Scientist: The target is a PadR family transcriptional regulator from a Candidatus Bathyarchaeota archaeon: MSENTHSELRRRFVRSFLDLIVLRMLLDEPLWGYRIMSRMMEAYGIKVGPPVIYPLLESLESEGLLECNEIYEGKRKRKVYNTTPLGVEKIKQFADVLGEFSGSV

The starting binder is a nanobody: EVQLVESGGGLVQPGGSLRLSCAASGRPISRYTMGWFRQAPGQEREFVALIYTVGGDPDYSDSAKGRFTISRDNAKNTVYLQMNSLKPEDTGVYFCAAFGRLGSPRIYWGQGTQVTVSS

Predicted starting complex, target first:
């Protein structure tokens, strides 16, 4: 299998399950938005910008899958996100589904 | 629960340096994003620096960039803040923080150490 095929499949996988990938990342360590974007590039080679990440974070927070701490820098507030127990449950369901597919391959 | 104790604060002249230490107990800091915050009288506790558990450079506030360095020694369960080129605006109580995960988000705070920069 060529290196290009493996990289392409990885990008498709990550983009298809971006919400779950972000939930998993934020389970390991609380991060703010721009650090999440840089970690996506570092870990997966995926460039994800603010128009994608911030609506996703808002959606996951509204669903109770993420929560945040607000911190100050001067007068500016910033949000540091982490995955909730409900988010962990969704990750576990996803892992179960992946296990079914990997066991048959 | 993680418990945090800051030390190293004091009185220093403008342009001077201080090294703050944050000794942790109860839990290993290797599993926490750690940070330094500061608070001047009548103001909100504000971000100074964060250091992550894995990969990537530390984050600094605009006022700290180029002058302050956060570091950690997981073996000593200790976080440091090296502060150089200190200014009167840096005066305040400096707090160590450990960012908790899960459910009821919690930042664990130390008691603080006073830094005073004046001539």
């Amino acid at each position: 299998m060529s290196e290009n095929t493996h990289s392409e499949l990885r990008r498709r996988f990550v983009r298809s399950f971006l919400d779950l990938i972000v939930l998993r990342m934020l389970l390991d360590e609380p991060l703010w938005g721009y650090r999440i974007m840089s970690r996506m590039m570092e870990a997966y080679g995926i460039k994800v910008g603010p128009p994608v990440i911030y609506p996703l974070l808002e959606s996951l927070e509204s669903e109770g899958l993420l929560e945040c701490n607000e911190i100050y820098e001067g007068k500016r507030k910033r949000k540091v996100y982490n995955t909730t127990p409900l988010g962990v449950e969704k990750i576990k369901q996803f892992a179960d589904v992946l296990g079914e597919f990997s066991g048959s391959v | 629960e993680v418990q945090l104790v800051e030390s190293g604060g004091g009185l220093v002249q403008p342009g001077g340096s201080l090294r703050l230490s944050c000794a942790a107990s109860g839990r290993p800091i290797s599993r926490y994003t750690m940070g330094w915050f500061r608070q001047a009288p009548g103001q909100e506790r504000e971000f100074v620096a964060l250091i992550y558990t894995v990969g990537g450079d530390p984050d600094y506030s605009d006022s700290a960039k180029g002058r302050f360095t956060i570091s950690r020694d997981n073996a000593k369960n200790t976080v440091y803040l090296q502060m150089n080129s200190l200014k009167p605006e840096d005066t305040g109580v400096y707090f160590c923080a450990a960012f908790g995960r899960l459910g009821s988000p919690r930042i664990y705070w130390g008691q603080g150490t006073q830094v005073t920069v004046s001539s």

How does it sit?

Colleague: Every structure and binding effect here is computed, not measured. Numbering runs sequentially along each chain. The binder's CDR2 lies against target E29, L31, W32, Y34, R35 and R39, while T33 in CDR1 hydrogen-bonds to E29. CDR3 reaches target L27, D28, E67 and N69. The framework meets target I71 through G74, with a backbone hydrogen bond between binder F47 and target Y72.

Scientist: The first step is G103K+P105A, in CDR3. What happens?

Colleague: The pair is expected to enhance affinity and becomes the best design so far. G103 grazed target E67, T84 and P85, whereas the lysine has no steady partner. A105 touches target E67 more lightly than proline did, and binder L102 gains packing on target P85. The loop may settle differently, but neither change can be credited alone.

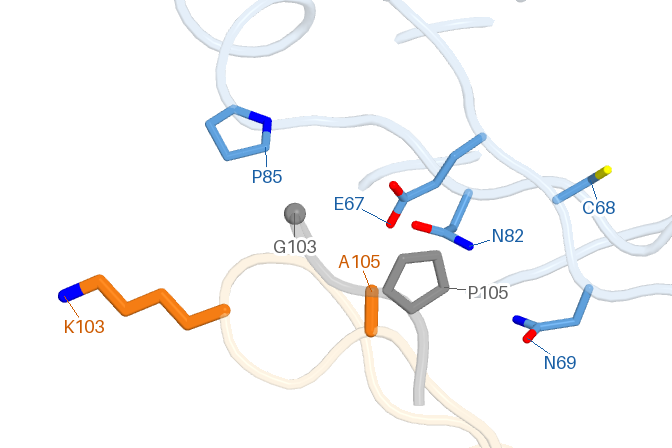
G103K+P105A near target E67, N82 and P85, with old side chains gray, new ones orange and target residues blue. Here and below, any dashes link polar atoms that lie close in one sampled model; only those that persist from model to model count as bonds in the text.

Scientist: And Y52E+P58D, in CDR2?

Colleague: Predicted affinity drops sharply, and no reliable pose emerges. Y52 packed on target E29 and L31, while P58 only brushed target R35. Replacing a ring with a negative charge beside E29 could be costly, though the two changes are confounded.

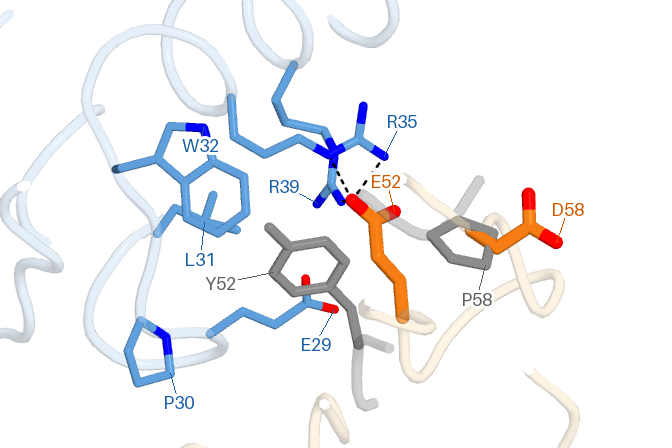
Y52E+P58D near target E29, L31 and R35.

Scientist: What about F99V in CDR3?

Colleague: It is expected to reduce affinity greatly. The phenylalanine rested on target P30 and V80, and valine is probably too short to span them. The variant's placement is uncertain.

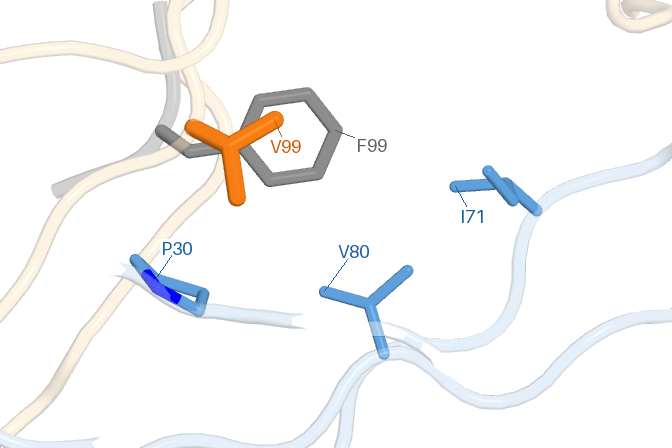
F99V with target P30, I71 and V80.

Scientist: How does I107M fare, further along CDR3?

Colleague: Expected affinity falls. Isoleucine packed on target N69, and the more flexible methionine gives no dependable pose to compare.

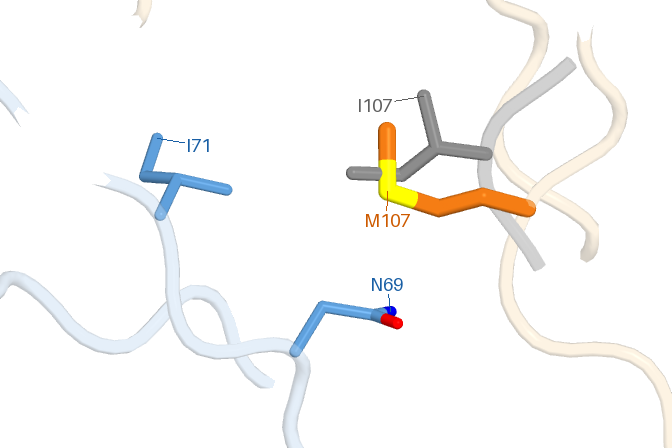
I107M beside target N69 and I71.

Scientist: G100P, in the same loop?

Colleague: A large loss of affinity is predicted, with no clear pose. Glycine hardly touched target P30, so contacts explain little. It may permit a backbone shape that proline cannot adopt.

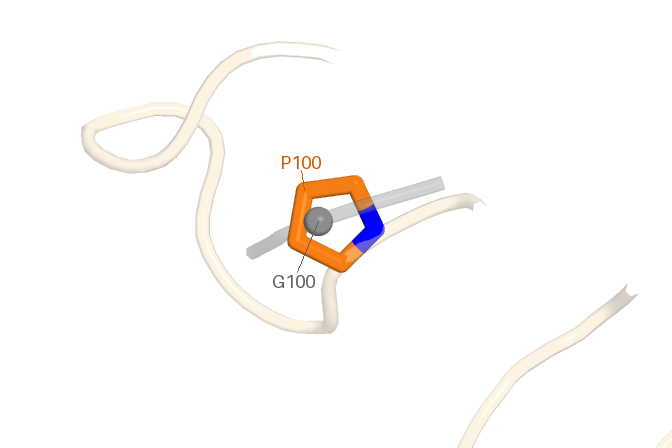
G100P, with no target residue close enough to draw.

Scientist: What does I107Y do?

Colleague: It should reduce affinity substantially. The complex is poorly defined, but a bulky ring may not fit where isoleucine met target N69.

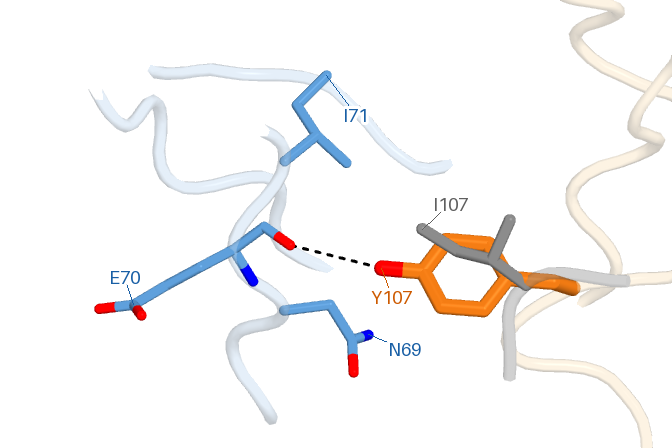
I107Y near target N69, E70 and I71.

Scientist: And Y52V?

Colleague: Predicted affinity falls steeply, without a trustworthy pose. Valine adds no charge, which suggests that losing the ring's broad contact with target E29 and L31 is damaging by itself.

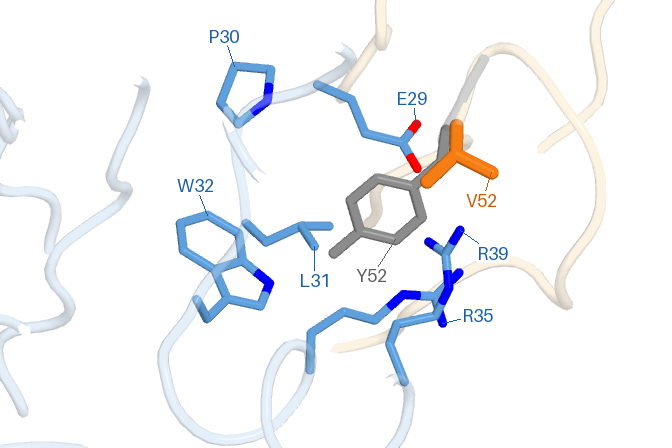
Y52V among target E29, L31, W32 and R35.

Scientist: Next is R101W+L102H, in CDR3.

Colleague: Together they are expected to reduce affinity heavily. R101 hydrogen-bonded to the backbone of target L27 and packed on D28, while L102 lay against target L27 and P85. Both roles may suffer, but with no settled pose I cannot divide the blame.

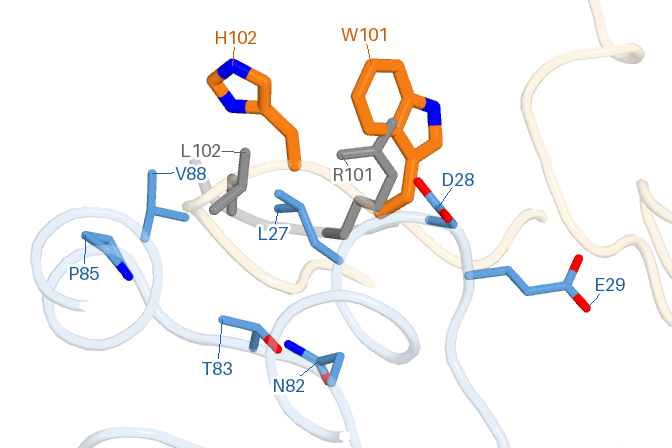
R101W+L102H near target L27, D28 and P85.

Scientist: How about I107A?

Colleague: Much weaker binding is predicted, and the pose is unresolved. Alanine presumably falls short of target N69, so shrinking this side chain looks no more suitable than enlarging it.

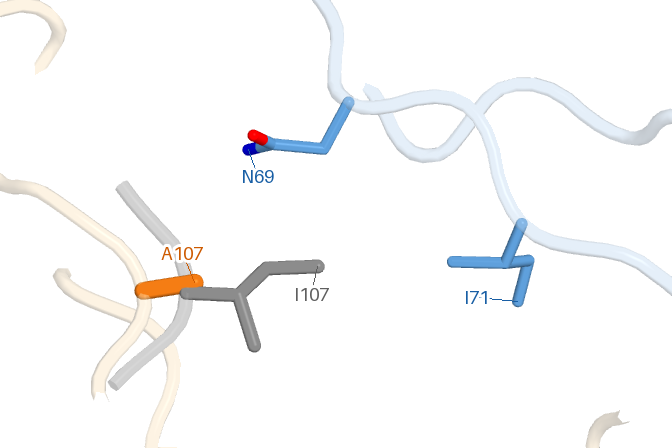
I107A laid onto the earlier design's pose, beside target N69 and I71.

Scientist: What comes of P58Y, in CDR2?

Colleague: This is expected to enhance affinity, making it the best design so far. Proline only brushed target R35, while Y58 hydrogen-bonds to it through the backbone. Binder D57 trades its own backbone bond to R35 for packing and a salt bridge, and binder V54 gains packing on target E29. The benefit probably comes from a rearranged loop, since the ring itself shows no contact.

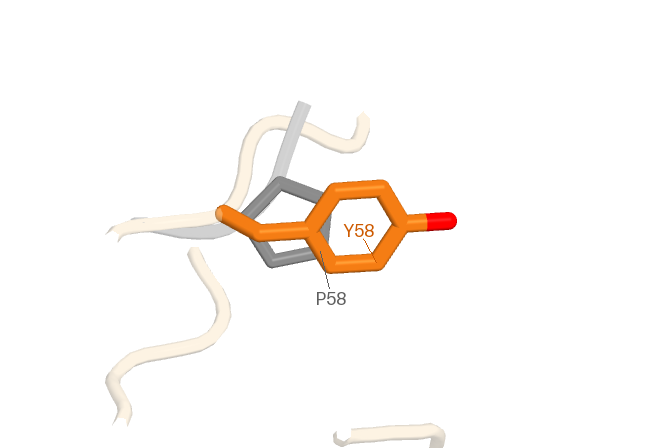
P58Y, with no target residue near enough to show.

Scientist: On that background, G100S?

Colleague: Affinity is expected to decline. Serine loses glycine's faint touch on target P30. Binder R101 moves its hydrogen bond from the backbone of target L27 to that of D28, and binder L102 leaves target P85. As with proline, replacing glycine may disturb the loop's shape.

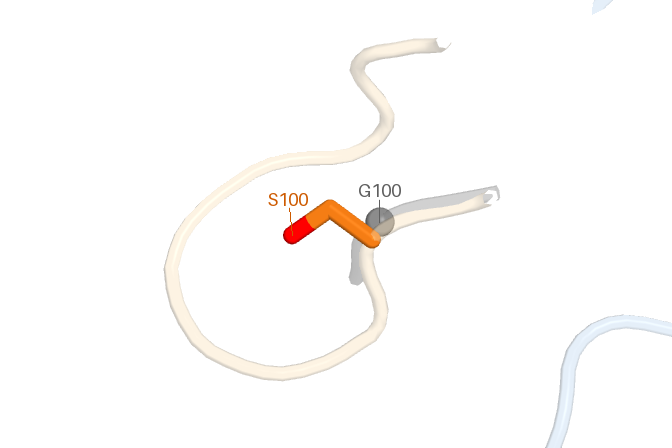
G100S, with no target residue within drawing range.

Scientist: And D59E+R106K, spanning CDR2 and CDR3?

Colleague: The prediction is a steep loss of affinity. E59 keeps aspartate's contacts with target W32 and R35 and adds a salt bridge to R78, but loses the hydrogen bond and packing with Y34. Binder D57 stops packing on R35, and K106 loses arginine's slight touch on target N69. The longer acid may fit poorly, although this step does not isolate it.

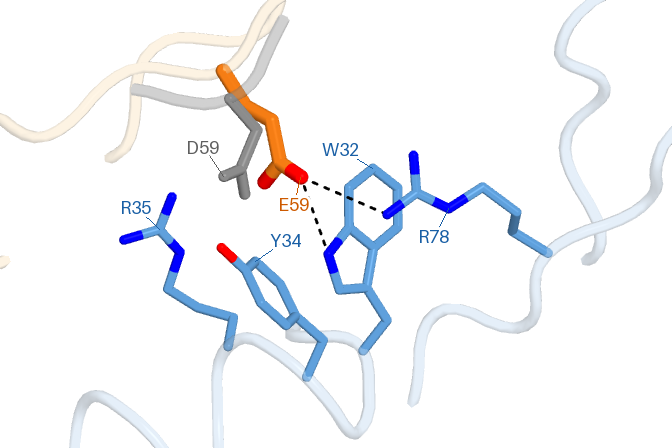
D59E with target W32, Y34, R35 and R78.

Scientist: What about L50W, in CDR2?

Colleague: That is expected to reduce affinity. Tryptophan packs on target W32 as leucine did, but binder F47, D59 and F99 lose packing on target E73, Y34 and V80, respectively. The extra bulk seems to displace its neighbors.

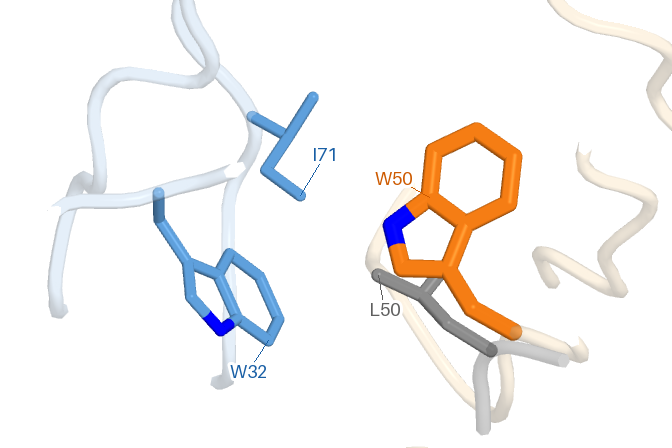
L50W near target W32 and I71.

Scientist: T33S, in CDR1?

Colleague: Modelled affinity plunges, and the binder has no convincing placement. Threonine hydrogen-bonded to target E29. Serine keeps the hydroxyl, so the missing methyl group may be what matters.

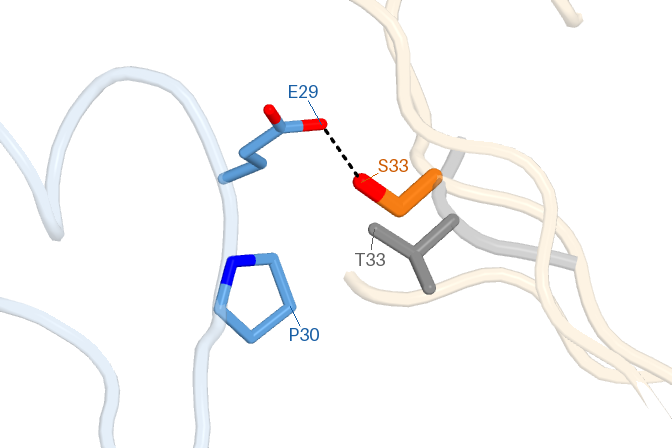
T33S beside target E29 and P30.

Scientist: How does D59F do?

Colleague: It is expected to weaken binding greatly, leaving the pose in doubt. Phenylalanine cannot reproduce aspartate's hydrogen bonds to target W32 and Y34 or its salt bridge with R35. Together with the glutamate result, this suggests that a short acid suits the site.

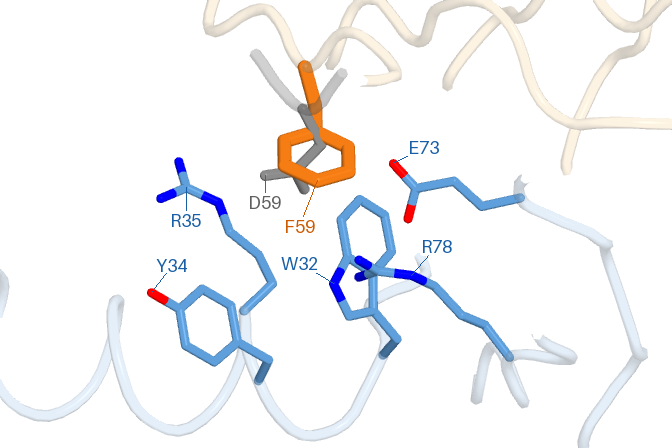
D59F among target W32, Y34, R35 and R78.

Scientist: And A105H, in CDR3?

Colleague: Predicted affinity goes down. Alanine made only light contact, whereas histidine packs on target E67 and N82 and hydrogen-bonds to E67 and the T83 backbone. However, binder F99 loses target V80, L102 loses P85, and R101 switches from L27 to D28. The local gains apparently cost the rest of the loop its fit.

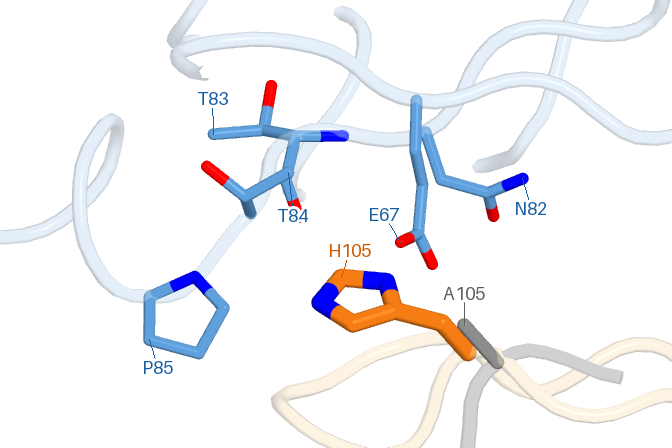
A105H with target E67, N82, T83 and P85.

Scientist: What does I107M do now that Y58 is present?

Colleague: It is again expected to reduce affinity. This time there is a pose, with methionine packing on target I71 as well as N69. The contacts do not explain the loss, though isoleucine's stiffer, branched shape may suit the spot.

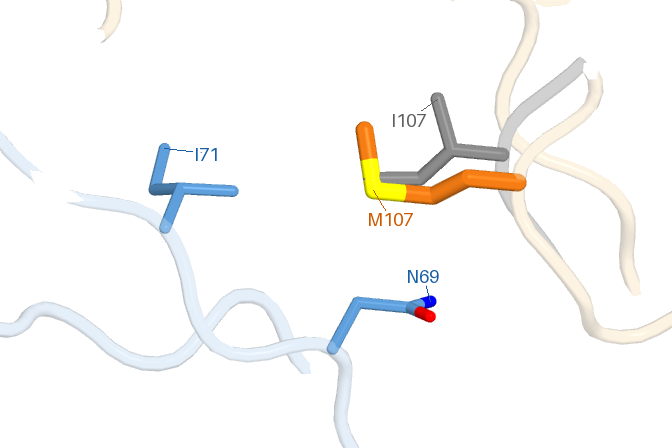
I107M with target N69 and I71.

Scientist: What about T33E?

Colleague: A large drop in affinity is expected, with no credible pose. A longer, negatively charged side chain would plausibly crowd and repel target E29, threonine's hydrogen-bond partner.

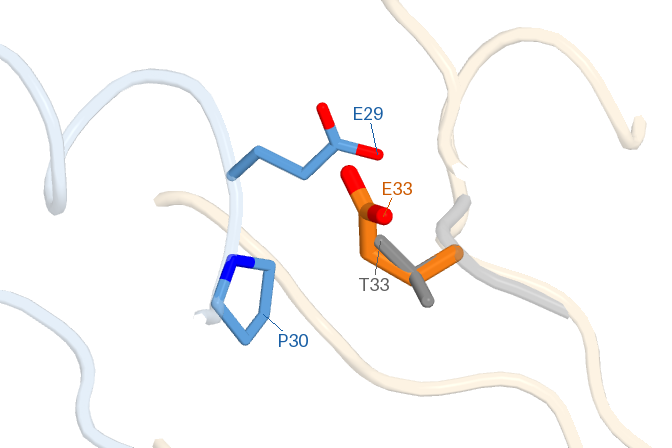
T33E laid onto the earlier design's pose, near target E29 and P30.

Scientist: And T33V?

Colleague: Valine is expected to enhance affinity and is carried forward. It packs on target E29 in place of the hydrogen bond, while binder S61 and D62 lose their packing and backbone bond with target E73. Valine shares threonine's branched shape, which serine and glutamate lack, so shape seems more important here than the hydroxyl.

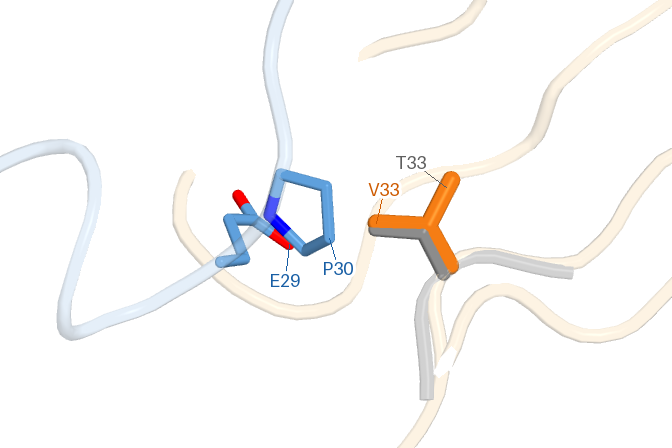
T33V against target E29 and P30.

Scientist: Which design is best overall?

Colleague: The one with T33V+P58Y+G103K+P105A, which has a confidently modelled interface and is predicted to bind far better than the start: EVQLVESGGGLVQPGGSLRLSCAASGRPISRYVMGWFRQAPGQEREFVALIYTVGGDYDYSDSAKGRFTISRDNAKNTVYLQMNSLKPEDTGVYFCAAFGRLKSARIYWGQGTQVTVSS

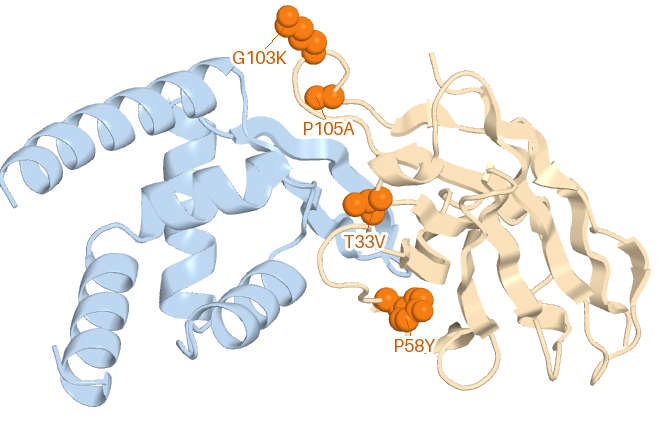
The final complex, with the target pale blue, the binder pale orange and side chains that differ from the start as orange spheres.

Scientist: So what does this target want from a binder?

Colleague: The predictions favor close-fitting side chains around target E29 to W32: a small branched valine at binder position 33, leucine rather than tryptophan at 50, and an aromatic ring at 52. Target R35 is met by aspartates at binder 57 and 59, and by the backbone at 58, where tyrosine is preferred to proline.

In CDR3, they favor phenylalanine at 99 against target P30 and V80, glycine at 100, and isoleucine at 107 against target N69. R101 and L102 are best kept near target L27, and K103 with A105 is supported only as a pair. The framework contacts with target I71 to G74 persist, though no step tests them.

They argue against acids beside target E29, trimming the aromatics at binder 52 and 99, and adding bulk at 50, 105 or 107. A new contact seems of little value when it pulls neighboring residues off theirs.